Our target was a DUF1798 family protein from Aliicoccus persicus: MMSRKYNYTHYFKLLDEVNQRYARMRDGYQYDFKREIEPFLQSSVKIIDDILQVRTDERFTEPSKEKLISTFNEVIMSCHAERMSLKLFTEQTKYINVWLKHIESNRL

Our starting binder was this nanobody: QVQLVESGGGLVQAGGSLRLSCAASGFTLSNAYIAWYRQAPGKEREWVAAILSEGGDTKYADSVKGRFTISRDNAKNTVYLQMNSLKPEDTAVYYCYVFGKDSYWGQGTQVTVSA

Predicted starting complex, target first:
């Protein structure tokens, strides 16, 4: 007996790590690109690219999927940038969270 | 289709300068991570420079700090790498890199620095 799982945990874990990295940066930590940023980007891109396999519906359209992917790809980098606006970062991560919750709730 | 086109490479004597360009189409650079990487013959590709955000935060590899400057012109949808005080060790194919559907790479532009 094998059930097919719609597991979205890895997307939410990545968003949580993005938020944690941004918070640490805001507290004054300066990330080393080669040791800390580049490995994070390499692993994160694979998770984000998997969103391509998520199904669409009447609200989550192909353009919305493309924007979700590009926004997620932006914040995995910008969470390390000390001049990244708190307002913009908060808007972008909220946008990502809204779509991830929609995807999960509708088992897309 | 996302497309990246690098240009501006060439042959230059040590101490010289070059400006590389990476023109993007199929997406807007202001919402994307853009970096320069380079690959010398027989070596692994290495990171050179990155723009971390729309706010203009930049980071550089230690080997190029103070000599190279990454910048972005959002009106032209183009990223630049200004390379000054070039050394023979900077000889490589230079690639721009953009996060996206398949983590797009350009085709590269050759930079050759003669002693």
């Amino acid at each position: 007996m094998m059930s097919r799982k719609y597991n979205y945990t890895h997307y939410f874990k990545l968003l949580d790590e993005v938020n944690q990295r941004y918070a640490r940066m805001r507290d004054g930590y300066q990330y080393d690109f080669k040791r800390e940023i580049e490995p994070f980007l390499q692993s994160s891109v694979k998770i984000i690219d998997d969103i391509l396999q998520v199904r669409t519906d009447e609200r989550f359209t192909e353009p919305s999927k493309e924007k979700l992917i590009s926004t997620f790809n932006e914040v995995i980098m910008s969470c390390h940038a000390e001049r990244m606006s708190l307002k913009l970062f908060t808007e972008q991560t909220k946008y990502i969270n809204v779509w991830l919750k929609h995807i999960e709730s509708n088992r897309l | 289709q996302v497309q990246l086109v690098e240009s501006g490479g060439g042959l230059v004597q040590a101490g010289g300068s070059l400006r590389l360009s990476c023109a993007a189409s199929g997406f807007t650079l202001s919402n994307a991570y853009i970096a320069w990487y380079r690959q010398a013959p027989g070596k692994e590709r290495e990171w050179v420079a990155a723009i971390l955000s729309e706010g203009g935060d930049t980071k550089y590899a230690d080997s190029v700090k103070g000599r190279f400057t990454i910048s972005r012109d959002n009106a032209k949808n183009t990223v630049y790498l200004q390379m000054n005080s070039l050394k023979p060790e900077d000889t490589a194919v230079y690639y721009c890199y953009v996060f996206g559907k398949d983590s797009y790479w350009g085709q590269g532009t050759q930079v050759t620095v003669s002693a």

The site was a helical face of the target, including Leu41 and Met77, flanked by loops around Phe33 and Arg83. The nanobody met it with all three CDRs and some framework. We numbered each chain sequentially, without an antibody scheme.

Every structure and outcome here came from computation, and none from experiment. Each mutant was built on, and compared with, the best design so far, which I'll call the template.

## Mutant 1: positions 31 and 53

With aspartate in place of Asn31 and glycine in place of Ser53, the nanobody ended up a weaker binder in the prediction. Asn31, in CDR1, had only grazed the target's Ser70 and Glu74, and Ser53, in CDR2, its Ser78, Ala81 and Met84. The mutant had no reliable pose. Repulsion from Glu74 or a floppier CDR2 could have contributed.

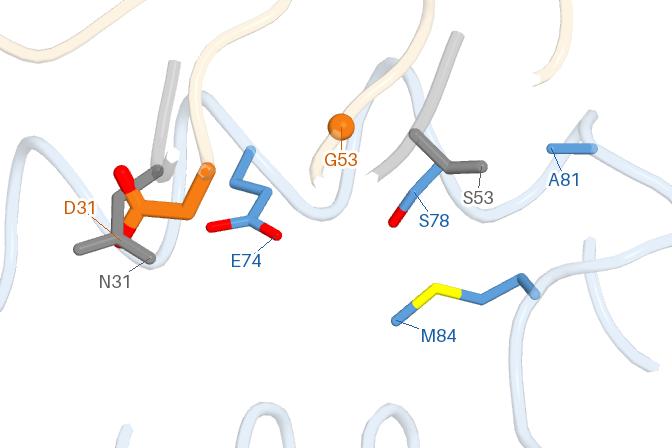
Aspartate for Asn31 and glycine for Ser53, overlaid on the template's pose near target Glu74, Ser78, Ala81 and Met84, with old side chains gray, new ones orange and target residues blue. Each close-up shows one of several predicted models, with close polar atoms joined by dashes; the text follows the consensus of the predictions, so the two can differ.

## Mutant 2: positions 57 and 100

Glutamate in place of Asp57, with lysine in place of Gly100, probably left the binder holding the target far less tightly. Asp57, in CDR2, had formed a salt bridge with the target's Arg83 and hydrogen-bonded to that loop's backbone. Gly100, in CDR3, had brushed the target's Asp49 and Asn73. No dependable pose emerged, and either longer side chain might have been the obstacle.

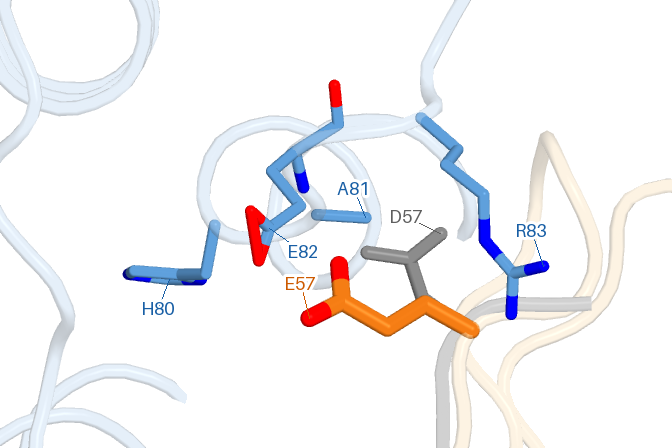
Glutamate for Asp57, overlaid on the template's pose beside target Ala81, Glu82 and Arg83.

## Mutant 3: position 100

The mutant with alanine in place of Gly100 was predicted to bind less avidly than the template. Its pose was uncertain too. Since glycine had hardly touched the target, I suspect CDR3 needed its backbone freedom, or had no room for a side chain here.

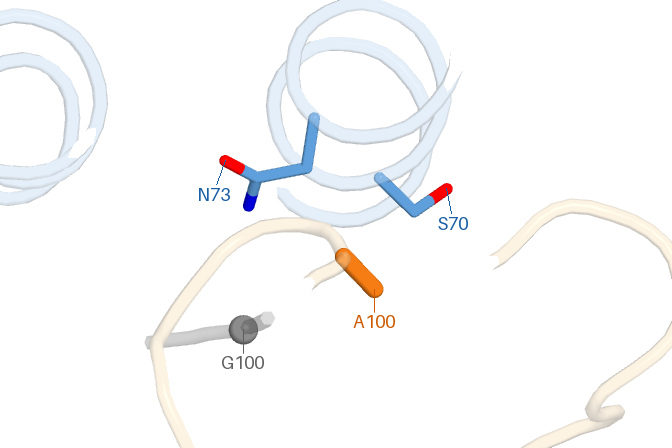
Alanine for Gly100, overlaid on the template's pose near target Ser70 and Asn73.

## Mutant 4: position 33

Per the model, valine in place of Tyr33 probably boosted affinity. Both versions of this CDR1 residue packed against the target's Leu41 and Met77, but the pose shifted. The binder's Trp47 gained contact with target Lys34, Leu52 with Ile37, and Lys59 with Phe33, while Asp57 came off Arg83 and Lys59 off Ile37. The smaller hydrophobic side chain may have let the nanobody settle more snugly. This became the template.

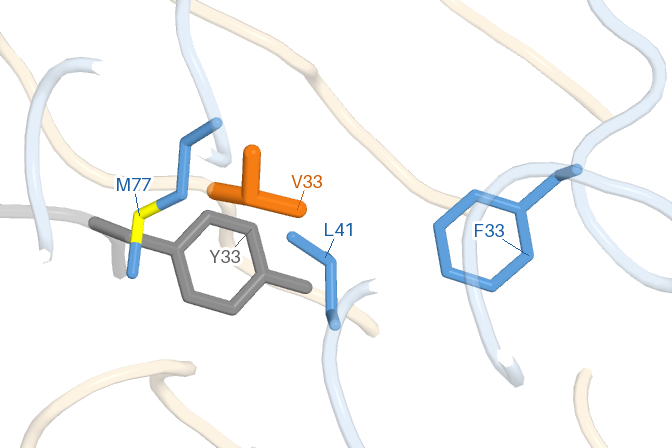
Valine for the binder's Tyr33, with target Phe33, Leu41 and Met77.

## Mutant 5: positions 52 and 57

Glutamine in place of Leu52, with asparagine in place of Asp57, likely disfavored complex formation strongly. Leu52 had nestled against the target's Phe33, Ile37 and His80, and Asp57 had bonded to the backbone of its Glu82. In a shifted pose, the replacements lay on target Met77 and Ser78 instead, and the binder's Lys59 lost its hydrogen bond to target Tyr31. Glutamine plausibly suited that greasy patch poorly, though neither edit was tested alone.

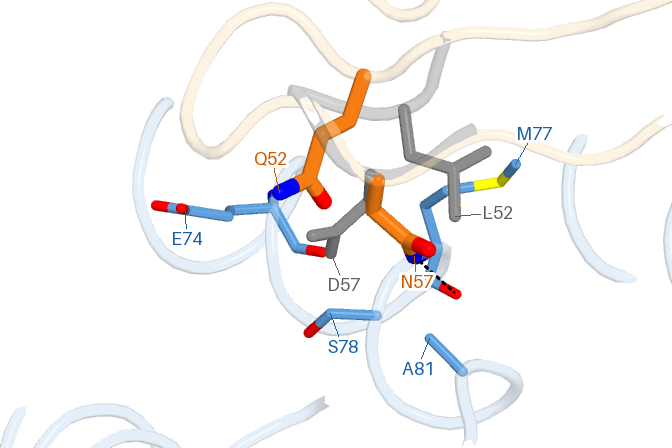
Glutamine for Leu52 and asparagine for Asp57, with the old binder overlaid on the new pose near target Glu74, Met77, Ser78 and Ala81.

## Mutant 6: position 99

Swapping in aspartate in place of Phe99 gave a much weaker predicted binder. That CDR3 ring had rested on the target's Phe33, Glu38 and Leu41, and without it no trustworthy pose appeared. A carboxylate would presumably be unwelcome between hydrophobic side chains and another acid.

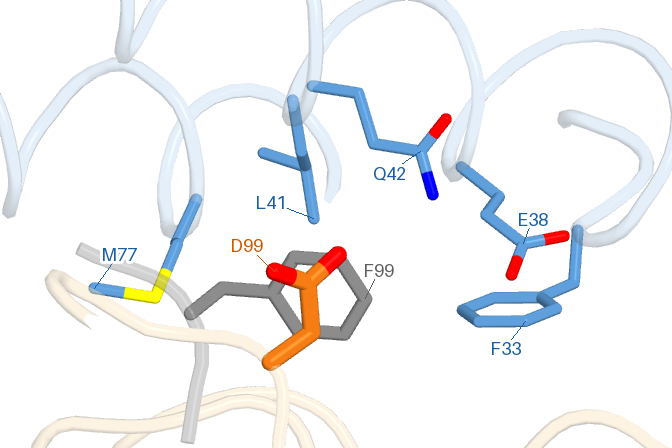
Aspartate for Phe99, with target Phe33, Glu38, Leu41 and Met77.

## Mutant 7: position 59

Valine in place of Lys59 probably loosened the modelled grip a great deal. This CDR2 lysine had hydrogen-bonded to the backbone of the target's Tyr31 while lying against its Phe33. The mutant could not be placed with confidence, perhaps because valine had neither the reach nor a side-chain donor.

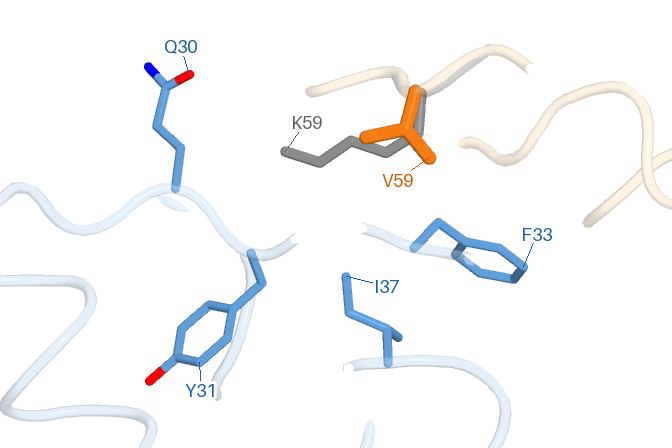
Valine for Lys59, overlaid on the template's pose near target Tyr31, Phe33 and Ile37.

## Mutant 8: position 99

The mutant with histidine in place of Phe99 was expected to bind far less avidly than the template. Histidine kept the target's Leu41 but left Phe33 and Glu38 for Val45, Ile76 and a hydrogen bond with Asn73. The binder's Val33 also lost target Leu41, and Trp47 lost Lys34. Apparently a smaller, polar ring could not stand in for phenylalanine.

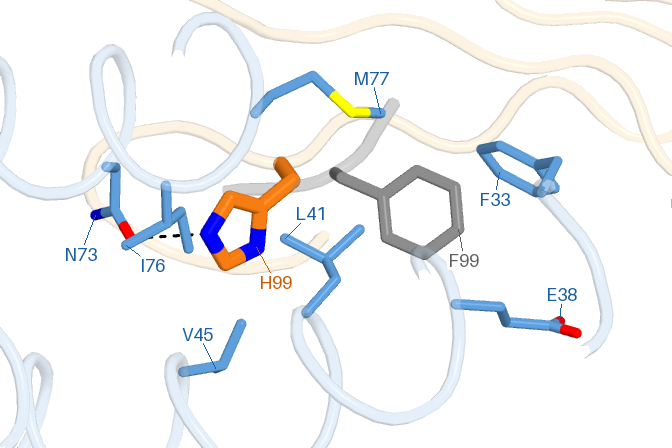
Histidine for Phe99, with target Phe33, Leu41, Val45, Asn73 and Ile76.

## Mutant 9: position 99

In the model, isoleucine in place of Phe99 lowered affinity sharply. Yet it touched the same target residues, Phe33, Glu38 and Leu41, so the contacts did not explain the drop. Taking the three substitutions together, I'd infer that this spot needed a broad, nonpolar ring.

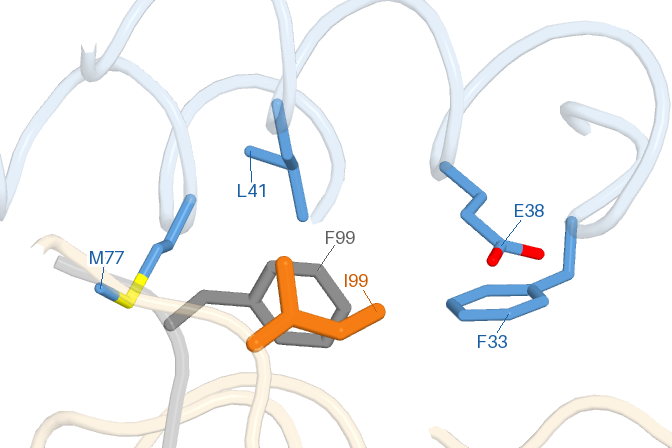
Isoleucine for Phe99, with target Phe33, Glu38 and Leu41.

## Mutant 10: position 57

Tryptophan in place of Asp57 likely disfavored complex formation. It kept the target's Ala81 and spread onto Phe33, Ile37 and His80, but gave up the hydrogen bond to Glu82's backbone. Meanwhile the binder's Leu52 traded target Ile37 for Met77, and Phe99 lost Phe33. The big ring seemed to compete with its neighbors for surface they already covered.

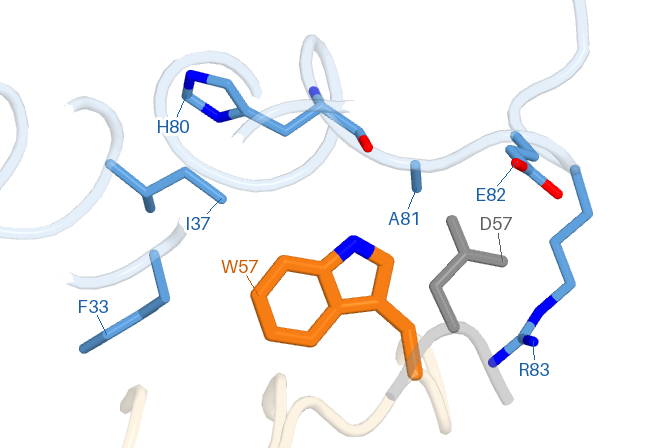
Tryptophan for Asp57, with target Phe33, Ile37, His80, Ala81 and Glu82.

## Mutant 11: position 54

With arginine in place of Glu54, the nanobody came out a stronger predicted binder. The CDR2 glutamate had only skimmed the target's Arg83, whereas arginine formed a salt bridge with Glu74 and packed against Met84. The binder's Ser53 also gained a hydrogen bond to target Ser78's backbone, and Val33 reached Phe33. A long, positive side chain evidently suited this acidic and hydrophobic corner, and the mutant became the template.

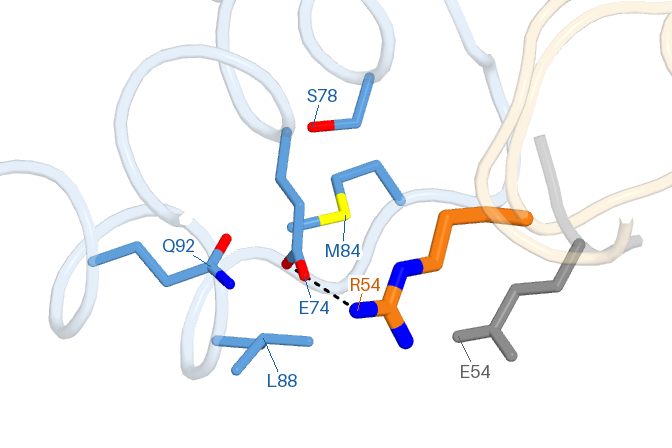
Arginine for Glu54, with target Glu74, Ser78 and Met84.

## Mutant 12: positions 101 and 102

Isoleucine in place of Lys101, with arginine in place of Asp102, probably tightened binding in the model. In CDR3, the lysine had just grazed the target's Asn73. Isoleucine packed against Ile48, Asp49 and Asn73, and its backbone hydrogen-bonded to Asn73. Neither residue at 102 made lasting contact. The binder's Phe99 gained target Met77, and Ser53 moved its hydrogen bond to Met77's backbone, although Val33 lost Phe33. Both edits went into the template.

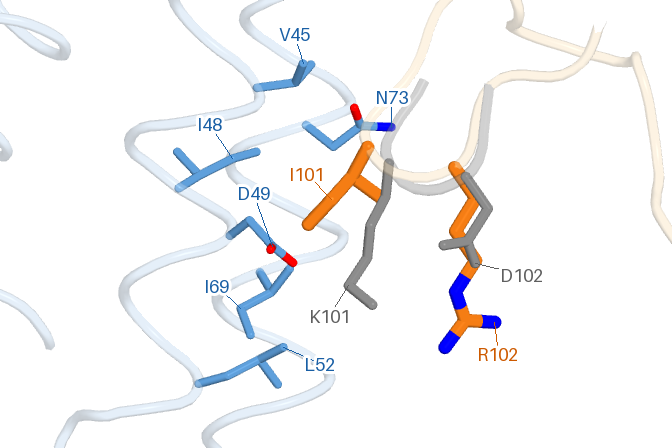
Isoleucine for Lys101 and arginine for Asp102, with target Ile48, Asp49 and Asn73.

## Mutant 13: positions 31 and 59

The mutant with aspartate in place of Asn31 and glycine in place of Lys59 was predicted to bind far less avidly than the template, and had no convincing pose. Asn31 had been marginal, near the target's Glu74 and Met77, whereas glycine removed the side chain that reached its Tyr31 and Phe33. That echoed valine at 59, but the aspartate could have contributed too.

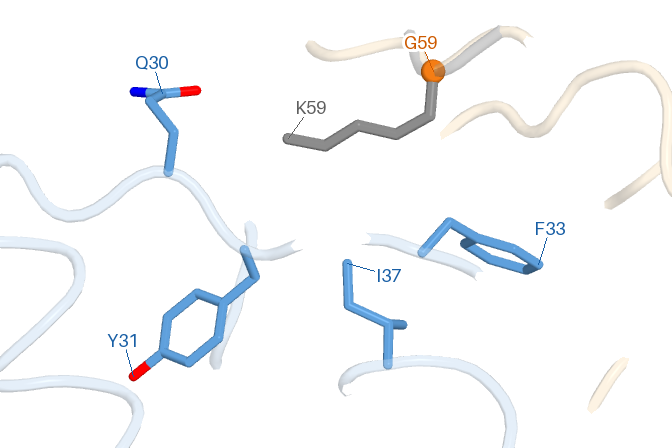
Glycine for Lys59, overlaid on the template's pose near target Tyr31, Phe33 and Ile37.

## Mutant 14: position 101

According to the model, aspartate in place of Ile101 cut affinity steeply. Isoleucine's packing and backbone hydrogen bond disappeared, leaving a faint touch on the target's Asp49. The binder's Ser53 and Phe99 also lost target Met77. Lost hydrophobic contact was a likely cause, perhaps compounded by two acids meeting.

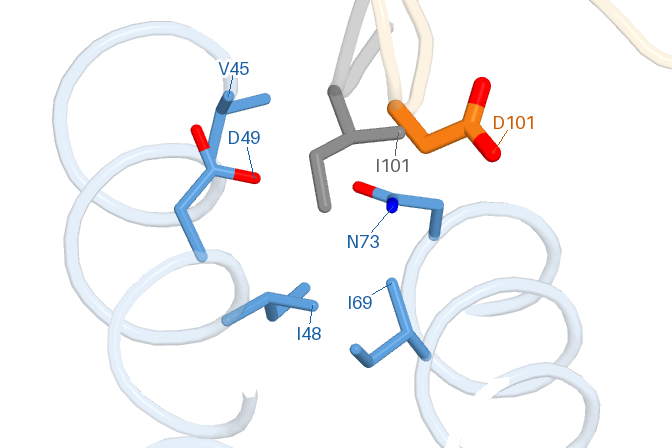
Aspartate for Ile101, with target Ile48, Asp49 and Asn73.

## Mutant 15: position 59

Arginine in place of Lys59 likely left complex formation about unaffected. Like lysine, it hydrogen-bonded to the backbone of the target's Tyr31 and lay against Phe33. A long side chain ending in a positively charged donor seemed to be what mattered. The template kept lysine.

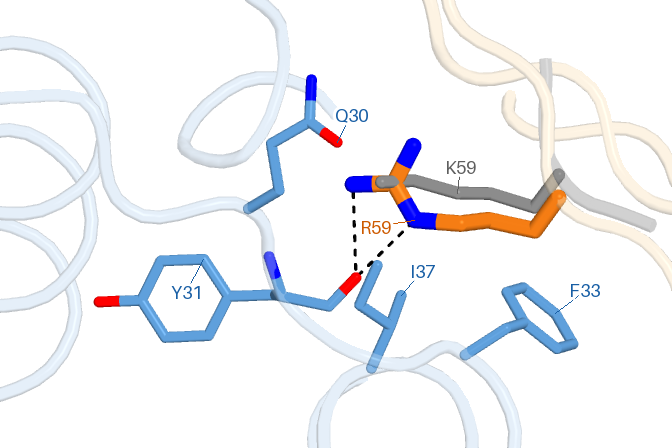
Arginine for Lys59, with target Tyr31, Phe33 and Ile37.

## Mutant 16: position 101

With lysine back in place of Ile101, the nanobody ended up a much weaker binder in the prediction. Lysine found no stable partner, even with the target's Asp49 nearby, and the binder's Ser53 and Phe99 again lost target Met77. Because Arg102 remained, this singled out isoleucine as important to the earlier paired gain. With both charges faring badly, the position appeared to need hydrophobic packing.

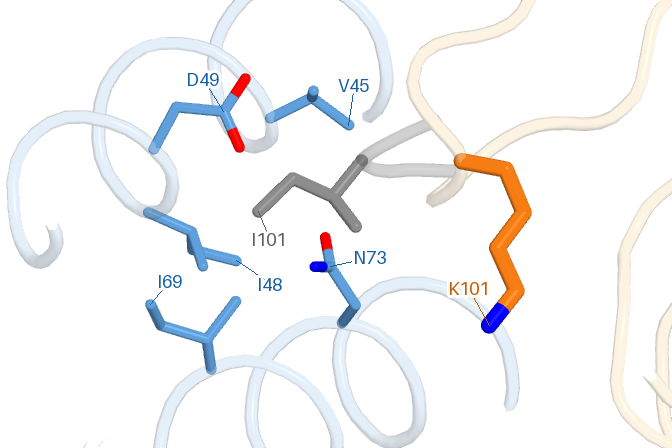
Lysine for Ile101, with target Ile48, Asp49 and Asn73.

## Mutant 17: positions 56 and 99

Tryptophan in place of Gly56, with histidine in place of Phe99, probably left the modelled binding far looser. In CDR2, tryptophan lay against the target's Arg83, which glycine had only brushed. Histidine abandoned the target's Phe33, Glu38 and Met77 for Gln42, Val45 and a hydrogen bond to Leu41's backbone. The binder's Leu52, Ser53 and Arg54 each lost a contact. Histidine alone had already fared badly, so tryptophan's own effect stayed unknown.

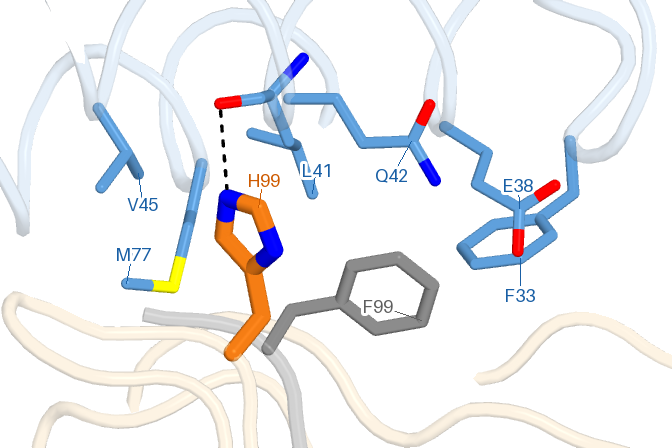
Histidine for Phe99, with target Phe33, Leu41, Gln42, Val45 and Met77.

## What the predictions favored

The best design was mutant 12, carrying Val33, Arg54, Ile101 and Arg102. It had a confidently modelled interface and was predicted to bind far better than the start.

Its sequence was: QVQLVESGGGLVQAGGSLRLSCAASGFTLSNAVIAWYRQAPGKEREWVAAILSRGGDTKYADSVKGRFTISRDNAKNTVYLQMNSLKPEDTAVYYCYVFGIRSYWGQGTQVTVSA

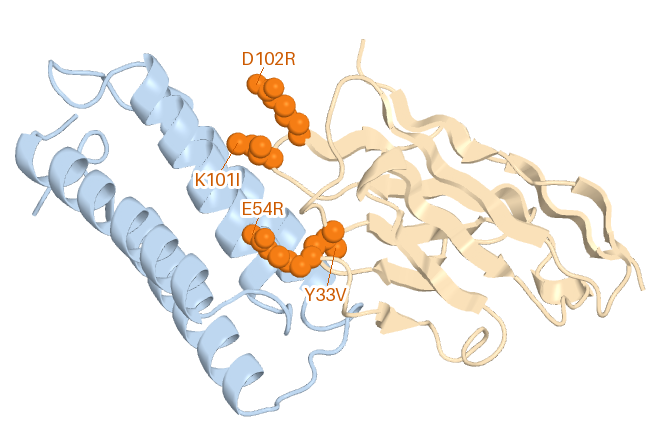
The whole final complex, target pale blue and binder pale orange, with side chains that differ from the start as orange spheres.

So what did this target want? The predictions favored hydrophobic cover for its Phe33, Ile37, Leu41 and Met77, supplied by the binder's compact Val33, its Trp47 and Leu52, and above all its aromatic Phe99. They also favored a hydrophobic residue at binder position 101, against target Ile48.

Around that core, they favored arginine at 54 for target Glu74, lysine or arginine at 59 for the backbone of target Tyr31, and keeping Asp57 beside the backbone of target Glu82. The things to avoid were replacing Phe99, shortening residue 59, putting a charge at 101, and adding bulk at 57 or even a methyl group at 100.